# Mutating a minibinder against a Pedobacter cyclic nucleotide-binding domain protein

The starting design is a 63-residue minibinder with three helices. It sits against a mostly helical patch of its target, a cyclic nucleotide-binding domain-containing protein from an unclassified Pedobacter.

Target sequence, possibly a single domain: MISNSVFTLLLERLASFYPLSAGLVNALRPFLKEHDGLKGEILLQKGKKGDQVWFICEGHAREIGVDLENGNEMTSWFWFKEDFIFAYPGFFSQQPAESAVELIEECRLIEMDYEDFILLRDTFPEVWPLVESIRHYYDHLRLTHLKDLQSLSAKVKYLKFYHEHKSLFNIARHKDIANFLGIKDDGFNRYNS

Starting design: GLPLNPESRALRDALLDAIRNDDDAAFKRALWATINYSERHDLRVYFAIFDQGDALFRELEAQ

Predicted complex (target, then binder):
Amino acid sequence: MISNSVFTLLLERLASFYPLSAGLVNALRPFLKEHDGLKGEILLQKGKKGDQVWFICEGHAREIGVDLENGNEMTSWFWFKEDFIFAYPGFFSQQPAESAVELIEECRLIEMDYEDFILLRDTFPEVWPLVESIRHYYDHLRLTHLKDLQSLSAKVKYLKFYHEHKSLFNIARHKDIANFLGIKDDGFNRYNS
Amino acid sequence: GLPLNPESRALRDALLDAIRNDDDAAFKRALWATINYSERHDLRVYFAIFDQGDALFRELEAQ
Repeated sequence: MISNSVFTLLLERLASFYPLSAGLVNALRPFLKEHDGLKGEILLQKGKKGDQVWFICEGHAREIGVDLENGNEMTSWFWFKEDFIFAYPGFFSQQPAESAVELIEECRLIEMDYEDFILLRDTFPEVWPLVESIRHYYDHLRLTHLKDLQSLSAKVKYLKFYHEHKSLFNIARHKDIANFLGIKDDGFNRYNS
Repeated sequence: GLPLNPESRALRDALLDAIRNDDDAAFKRALWATINYSERHDLRVYFAIFDQGDALFRELEAQ
């Protein structure tokens, strides 16, 4: 059974999205497992079925996507404490993951299998609006990021992200942050510097 | 952060100059030069500029 401290943290976060019944709270805990992850651990490989969801109690993770111009791996997303990690897309459809997920430092995670999620969804009516609220939140964050990529200069994107997420700059490689922000290495600089 | 030596100071100054001049191409060049320097030396990218980063961002917001 997962510890009271991480369970309380999860419940507070879930409740911020939708009210939780006592029945759901009691049924939820037995399906949850703690997972202590190491820096560099791959939680999800591209092309594999994303049949787990995670909650970050402590630590950070990144999404590894593909740069469509050159086929190289690039960081496409970051997750922070109290984020939910799921294949985006792929978890709800049970289709192969389109991106990988890597832990970028030691993490303390809660995990749940897709099959257990489905059982909870089929048993407790509030799981549907709870999940809808969580998905809406991440859709909004992804849309905001797309607007920033389309609208902001490299300088503004980098300084804004630093202002918002100072601690990440001590953890993530700055090349991964630059790639996430759509700030590509200009080969011209290498010849001119 | 990065050691404050002549190369590190030149990288910081190039970033600051690019920000002051509103020169985004220069900013990208200076940023990647800084990233590449830090990786060659197995360092994190922590210039004195990041200590000024909030002030610079607030200045940009006011525009």

Binder helix 2 runs from target Ala154 and Lys155, past Tyr158 and Ile183, to Lys175. Helix 3 lies along the target from Lys155 to Asn170, and helix 1 reaches Lys155. Residues numbered above 150 are the target's, and all others named here are the binder's.

All structures and binding effects below come from computation, not measurement. Each step makes one mutation in the template, meaning the best design so far.

## 1. Y46H

Tyr46, on helix 3, rests against target Phe169 and Asn170 and hydrogen-bonds to the Phe169 backbone. Imagine a binder differing only by Y46H: how would its affinity compare?

Predicted affinity is comparable, and the template stays. His46 has no steady target contact, which suggests that the tyrosine contributes little in this pose.

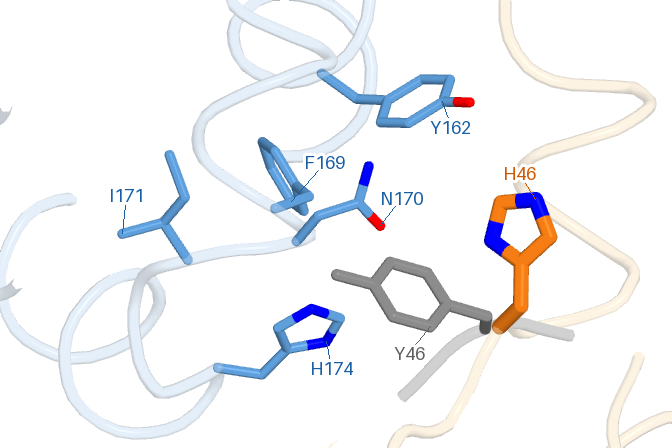
Y46H near target Tyr162, Phe169, Asn170 and His174, with the old side chain gray, the new one orange and target residues blue. Only one of the repeated predictions is pictured each time, with dashes for its possible hydrogen bonds; the text follows the consensus of the predictions, so the two can differ.

## 2. D24Y

Asp24, on helix 2, touches target Ser153 and Ala154 and hydrogen-bonds to the backbone of Ala154 and Lys155. Is D24Y affinity-enhancing, affinity-reducing or affinity-neutral?

It is predicted to be strongly affinity-reducing and is dropped. The variant cannot be placed reliably on the target. A small carboxylate suits exposed backbone amides at the start of a helix, and bulky tyrosine probably cannot fill that role.

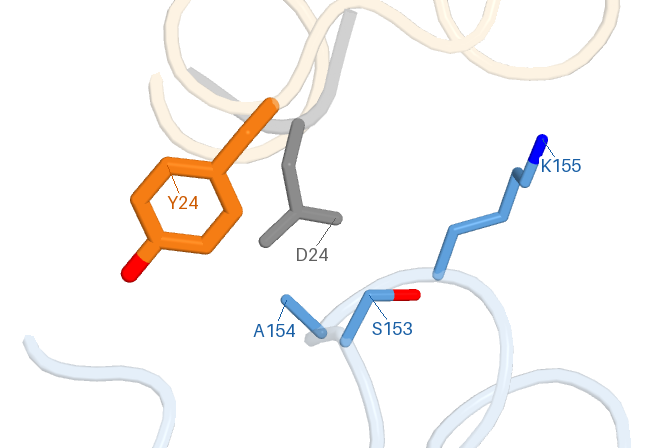
D24Y beside target Ser153, Ala154 and Lys155.

## 3. I19R

Ile19, on helix 1, leans against target Lys155. Would I19R be a setback?

Yes, predicted binding worsens greatly, and isoleucine stays. No trustworthy pose emerges, so the new contacts are unknown. Putting a positive charge in place of a hydrophobic side chain next to a lysine is a plausible cause.

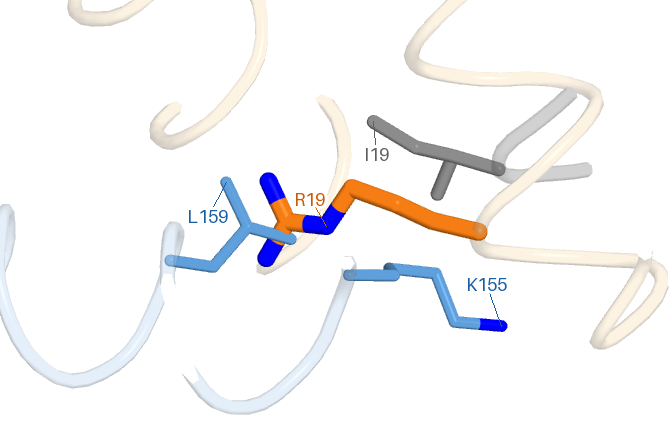
I19R laid onto the earlier design's pose, with target Lys155 and Leu159.

## 4. F27W

Phe27, on helix 2, nestles against target Ala154, Lys155 and Tyr158. What would you expect F27W to do to binding, if anything?

It is predicted to strengthen binding greatly, and this variant becomes the template. Trp27 keeps those partners and also reaches Leu159, so the larger ring probably fills the hydrophobic surface better.

Helix 3 contacts shift too. Phe47 meets target Tyr162, while Asp51 hydrogen-bonds to Tyr162 and takes over the Lys166 salt bridge from Asp54. The hydrogen bonds from the Phe50 backbone to Tyr162 and from Trp32 to the Ile183 backbone are lost.

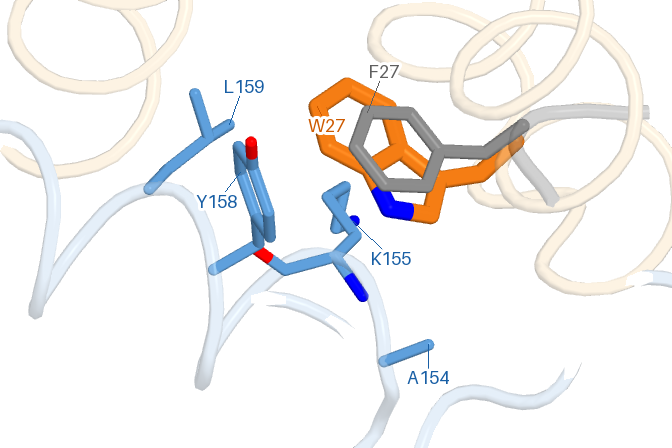
F27W among target Ala154, Lys155, Tyr158 and Leu159.

## 5. F50A

Phe50, on helix 3, lies against target Tyr158 and Tyr162. Picture the template with only F50A changed: how would its affinity compare?

Predicted affinity is far lower, so the mutation is discarded. Ala50 still touches Tyr162, but both it and binder Tyr46 lack the earlier packing against Tyr158. A methyl group probably leaves a gap that new contacts by Trp32 and Phe47 cannot offset.

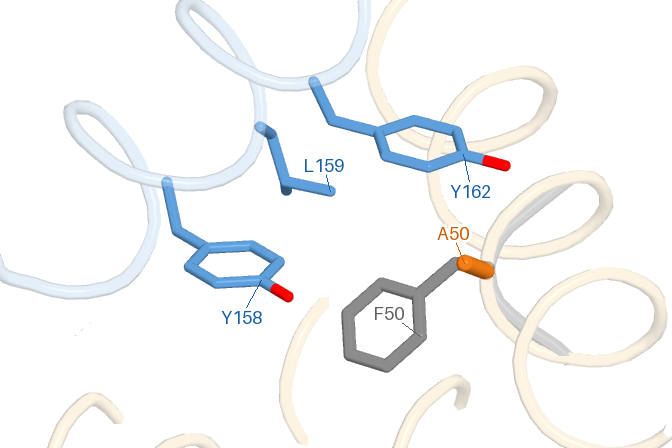
F50A with target Tyr158, Leu159 and Tyr162.

## 6. Y46F

In the current template, Tyr46 sits among target Tyr158, Tyr162, Phe169 and His174, and hydrogen-bonds to Tyr158. Does Y46F count as enhancing, reducing or neutral for affinity?

The prediction is affinity-enhancing, and Y46F joins F27W in the template. Phe46 keeps the same neighbours without the hydrogen bond, and Phe47 takes over packing against His174 from Leu43. Burying the hydroxyl in this aromatic cluster may cost more than its bond repays.

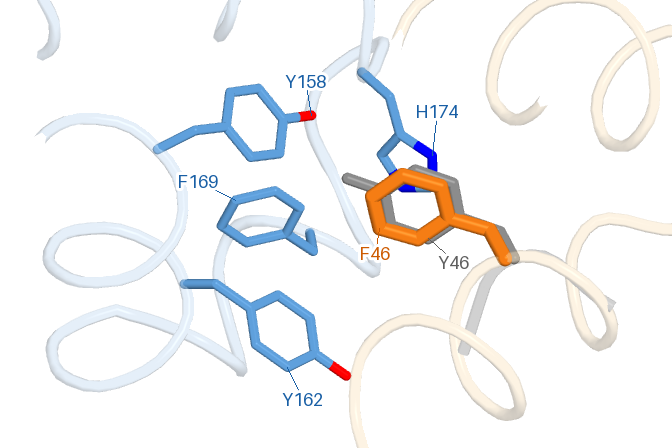
Y46F among target Tyr158, Tyr162, Phe169 and His174.

## 7. F46L

Phe46 now contacts target Tyr158, Tyr162, Phe169 and His174. Would F46L be a move backward?

Yes, modelled binding is much worse, and phenylalanine stays. Leu46 reaches only His174, while Phe47 loses His174 and Phe50 loses Leu159. A ring seems necessary to span the cluster in this pose. Histidine's harmless loss of contact in step 1 comes before position 46 occupies the cluster.

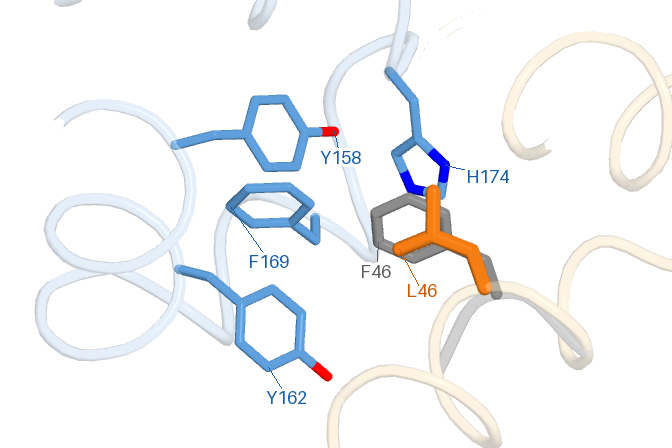
F46L with target Tyr158, Tyr162, Phe169 and His174.

## 8. F50L

Phe50 currently covers target Tyr158, Leu159 and Tyr162. What effect on binding would you expect from F50L?

Probably none: the prediction is about level, and the template stands. Leu50 gives up Leu159 but holds both tyrosines. Unlike alanine, it appears large enough to cover the part that matters.

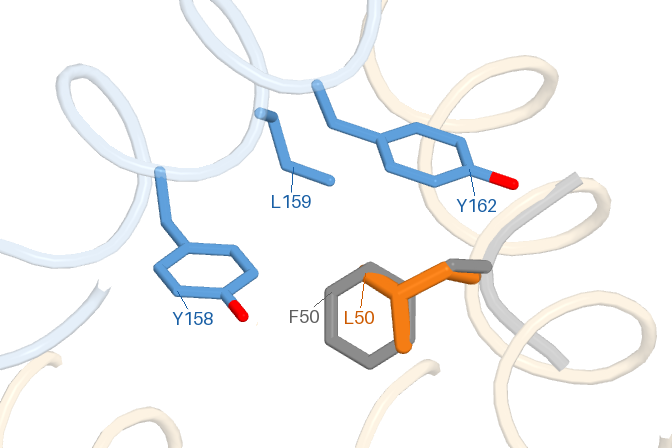
F50L beside target Tyr158, Leu159 and Tyr162.

## 9. L43V

Leu43, on helix 3, only grazes target His174. Suppose L43V is the sole change: where would affinity stand?

Computed affinity is roughly unchanged, so leucine stays. Val43 also just brushes His174, suggesting that a shorter side chain has little to lose here.

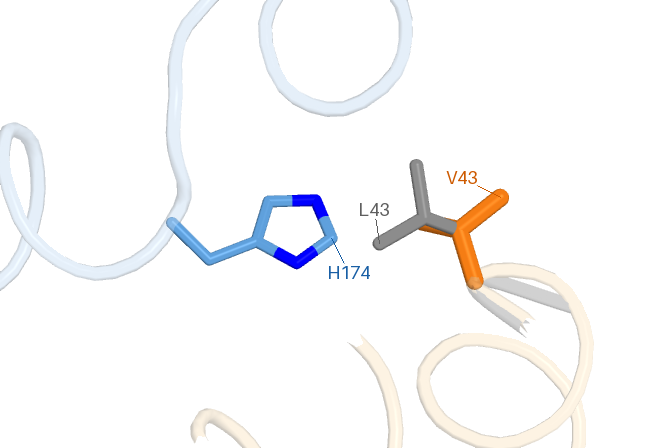
L43V next to target His174.

## 10. F50M

The Phe50 ring meets target Tyr158, Leu159 and Tyr162. How would you categorise the effect of F50M on affinity?

It is predicted to be neutral and is not kept. Like leucine, Met50 contacts both tyrosines and misses Leu159. The position seems to need hydrophobic bulk more than aromaticity.

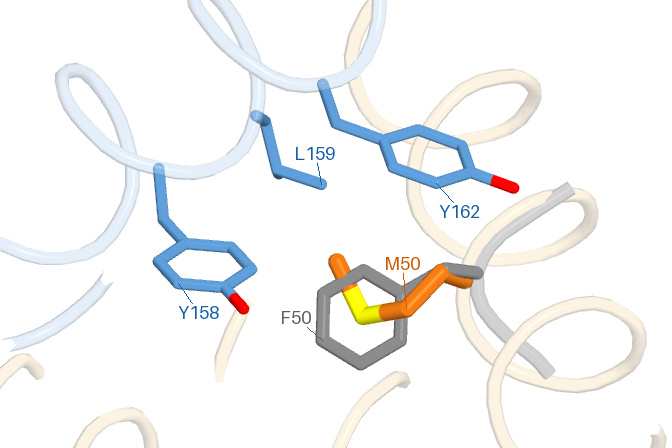
F50M against target Tyr158, Leu159 and Tyr162.

## 11. L31I

Leu31, on helix 2, contacts target Tyr158 and Ile183. Would L31I set the binder back?

Yes, predicted binding worsens sharply, and the mutation is rejected. Ile31 keeps Tyr158 but loses Ile183. Binder Lys28 also loses Ile183, and Trp32 loses its hydrogen bond to the Lys184 backbone. Isoleucine matches leucine in size but branches nearer the backbone, which probably spoils the fit against this target loop.

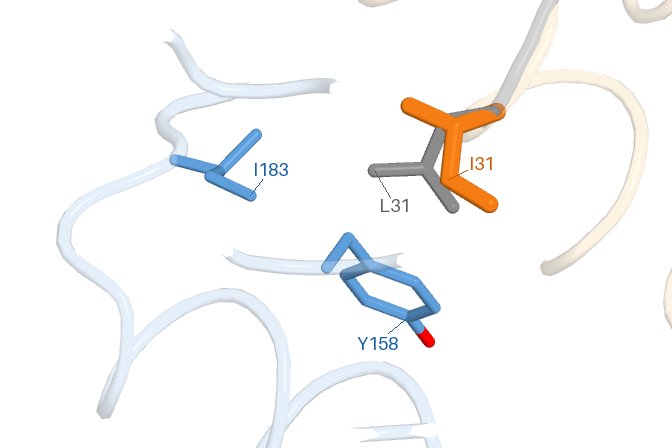
L31I with target Tyr158 and Ile183.

## 12. L43T

Leu43 makes only glancing contact with target His174. What, if anything, should L43T do to binding?

It is predicted to do next to nothing, and the template is unchanged. Thr43 has no lasting target contact. The position seems peripheral enough to accept a small polar residue.

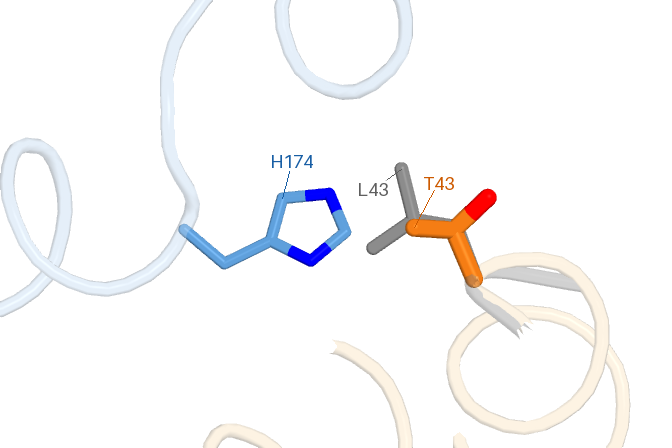
L43T near target His174.

## 13. E39D

Glu39, on helix 2, forms a salt bridge with target Lys175. Imagine the template with E39D: how would the two compare?

Their predicted affinities are similar, and glutamate stays. The shorter Asp39 loses the bridge and finds no steady replacement. Competition from water may make this ion pair worth little.

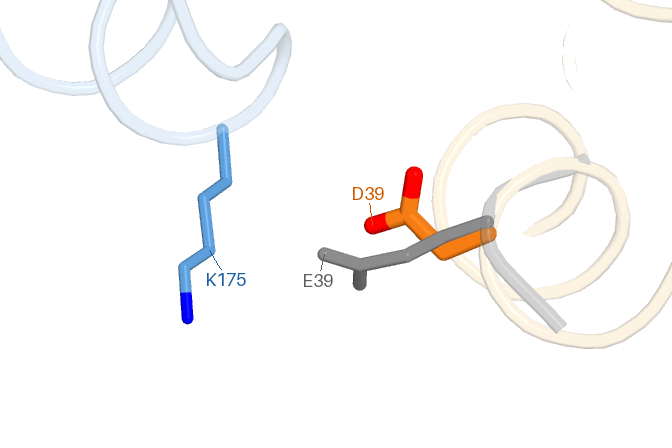
E39D near target Lys175.

## 14. L43I

Leu43 scarcely reaches target His174. Is L43I enhancing, reducing or neutral for affinity?

It is neutral in the prediction and is not carried forward. Ile43 does settle against His174, but the added contact brings no evident benefit, in keeping with the indifference to valine and threonine.

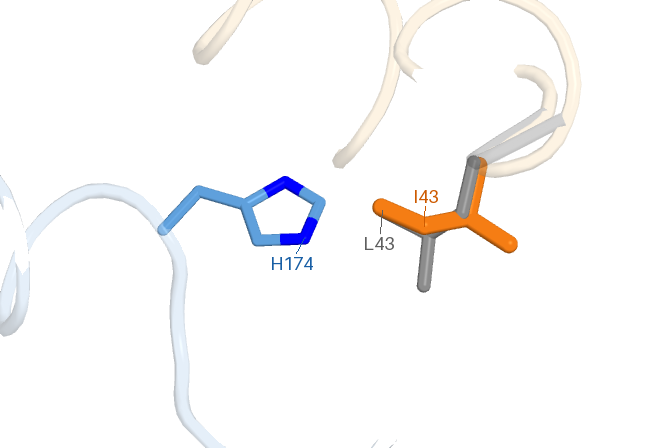
L43I beside target His174.

## 15. I19W

Ile19 now touches both Lys155 and Leu159 on the target. Would the binder lose ground with I19W?

Yes, computed binding is far weaker, so isoleucine stays. Trp19 holds only Lys155, while Trp27 loses Leu159 and Phe57 loses Val156. The large ring probably disturbs nearby packing. Together with the arginine result, this suggests a site for a compact hydrophobic residue.

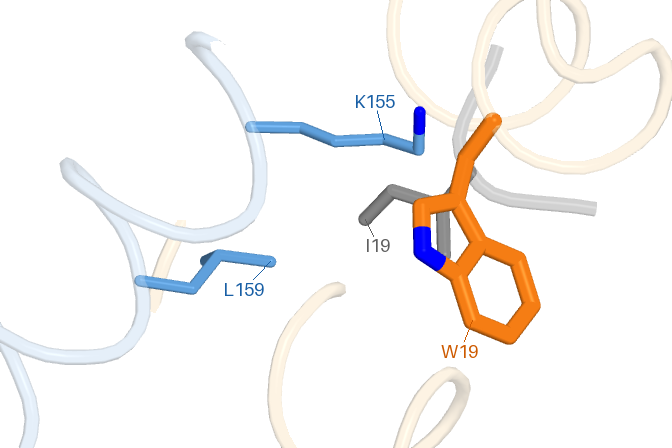
I19W with target Lys155 and Leu159.

## 16. F47L

Phe47, on helix 3, spans target Tyr162, Phe169, Asn170 and His174. What would you expect of binding after F47L?

It is predicted to weaken greatly, and the mutation is dropped. Leu47 retains only Phe169, and neighbouring Phe46 loses Tyr162. A new salt bridge from Asp54 to Lys166 does not compensate. The adjacent binder rings probably cover this aromatic patch together.

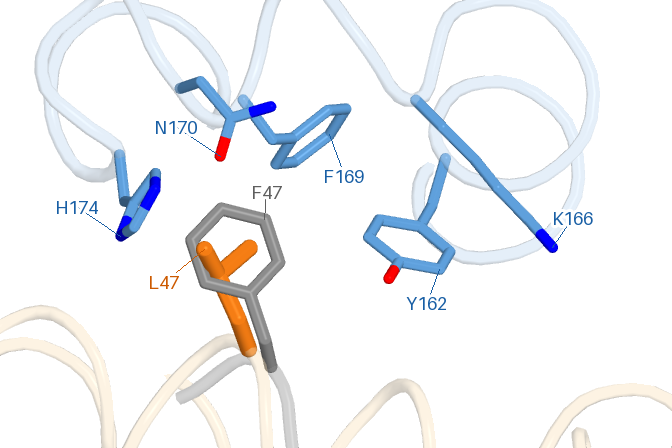
F47L among target Tyr162, Lys166, Phe169, Asn170 and His174.

## 17. D51E

Asp51, on helix 3, hydrogen-bonds to target Tyr162 and forms a salt bridge with Lys166. With D51E as the only difference, how would affinity compare?

Predicted affinity is lower, and aspartate stays. Glu51 loses both interactions and merely skims Tyr162. Ile19 also loses its packing, although Asp24 and Asp54 gain salt bridges. Since the charge is unchanged, the extra length probably misplaces the carboxylate.

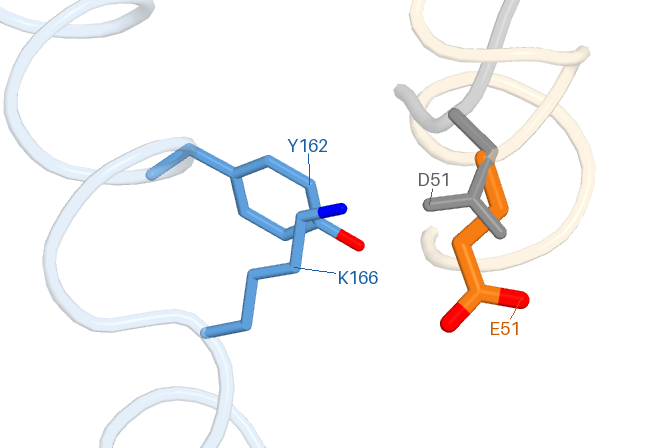
D51E beside target Tyr162 and Lys166.

## 18. D54S

Asp54, on helix 3, touches target Tyr162 and His163 and hydrogen-bonds to the latter. Which category fits D54S: enhancing, reducing or neutral?

It is predicted to be affinity-neutral, leaving the template as it is. Ser54 keeps Tyr162 and loses His163, so that hydrogen bond appears dispensable.

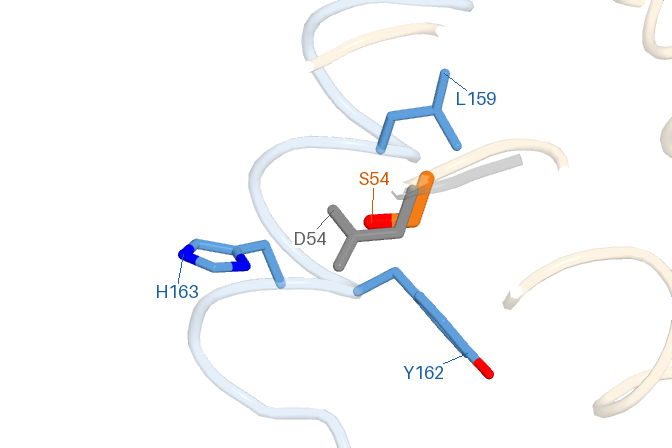
D54S with target Leu159, Tyr162 and His163.

## What this target wants from a binder

The best design is F27W+Y46F, which has a confidently modelled interface and is predicted to bind far better than the start.

Final sequence: GLPLNPESRALRDALLDAIRNDDDAAWKRALWATINYSERHDLRVFFAIFDQGDALFRELEAQ

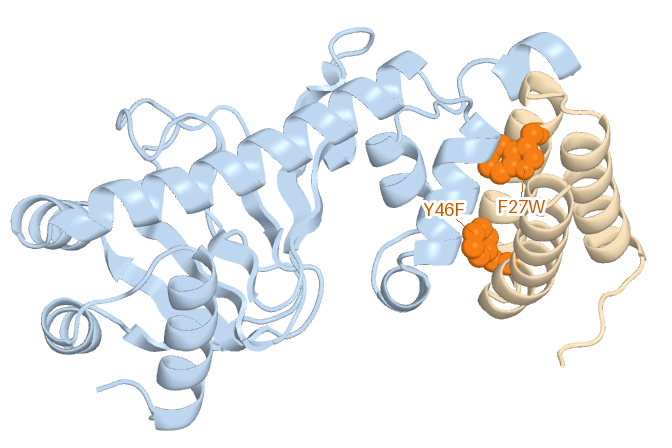
The whole final complex, with the target pale blue, the binder pale orange and the F27W+Y46F side chains as orange spheres.

The predictions favor well-fitted hydrophobic packing around target Tyr158, Leu159, Tyr162 and Phe169. Tryptophan at binder position 27 and phenylalanines at 46 and 47 do best among the residues tried. Position 50 needs bulk, which phenylalanine, leucine or methionine can supply. Shape appears to matter at Ile19, against target Lys155 and Leu159, and at Leu31, against Tyr158 and Ile183.

Among polar contacts, the predictions favor short aspartates at position 24, facing the target backbone, and at 51, facing Tyr162 and Lys166. Positions 39, 43 and 54 tolerate the changes tried. Trp32 makes broad contact around the target's Ile183 loop, but no step tests it.

The changes to avoid, by these predictions, are arginine or tryptophan at 19, tyrosine at 24, alanine at 50 and leucine at 46 or 47. Even the conservative-looking L31I and D51E weaken predicted binding, so branching and length deserve as much attention as charge and hydrophobicity.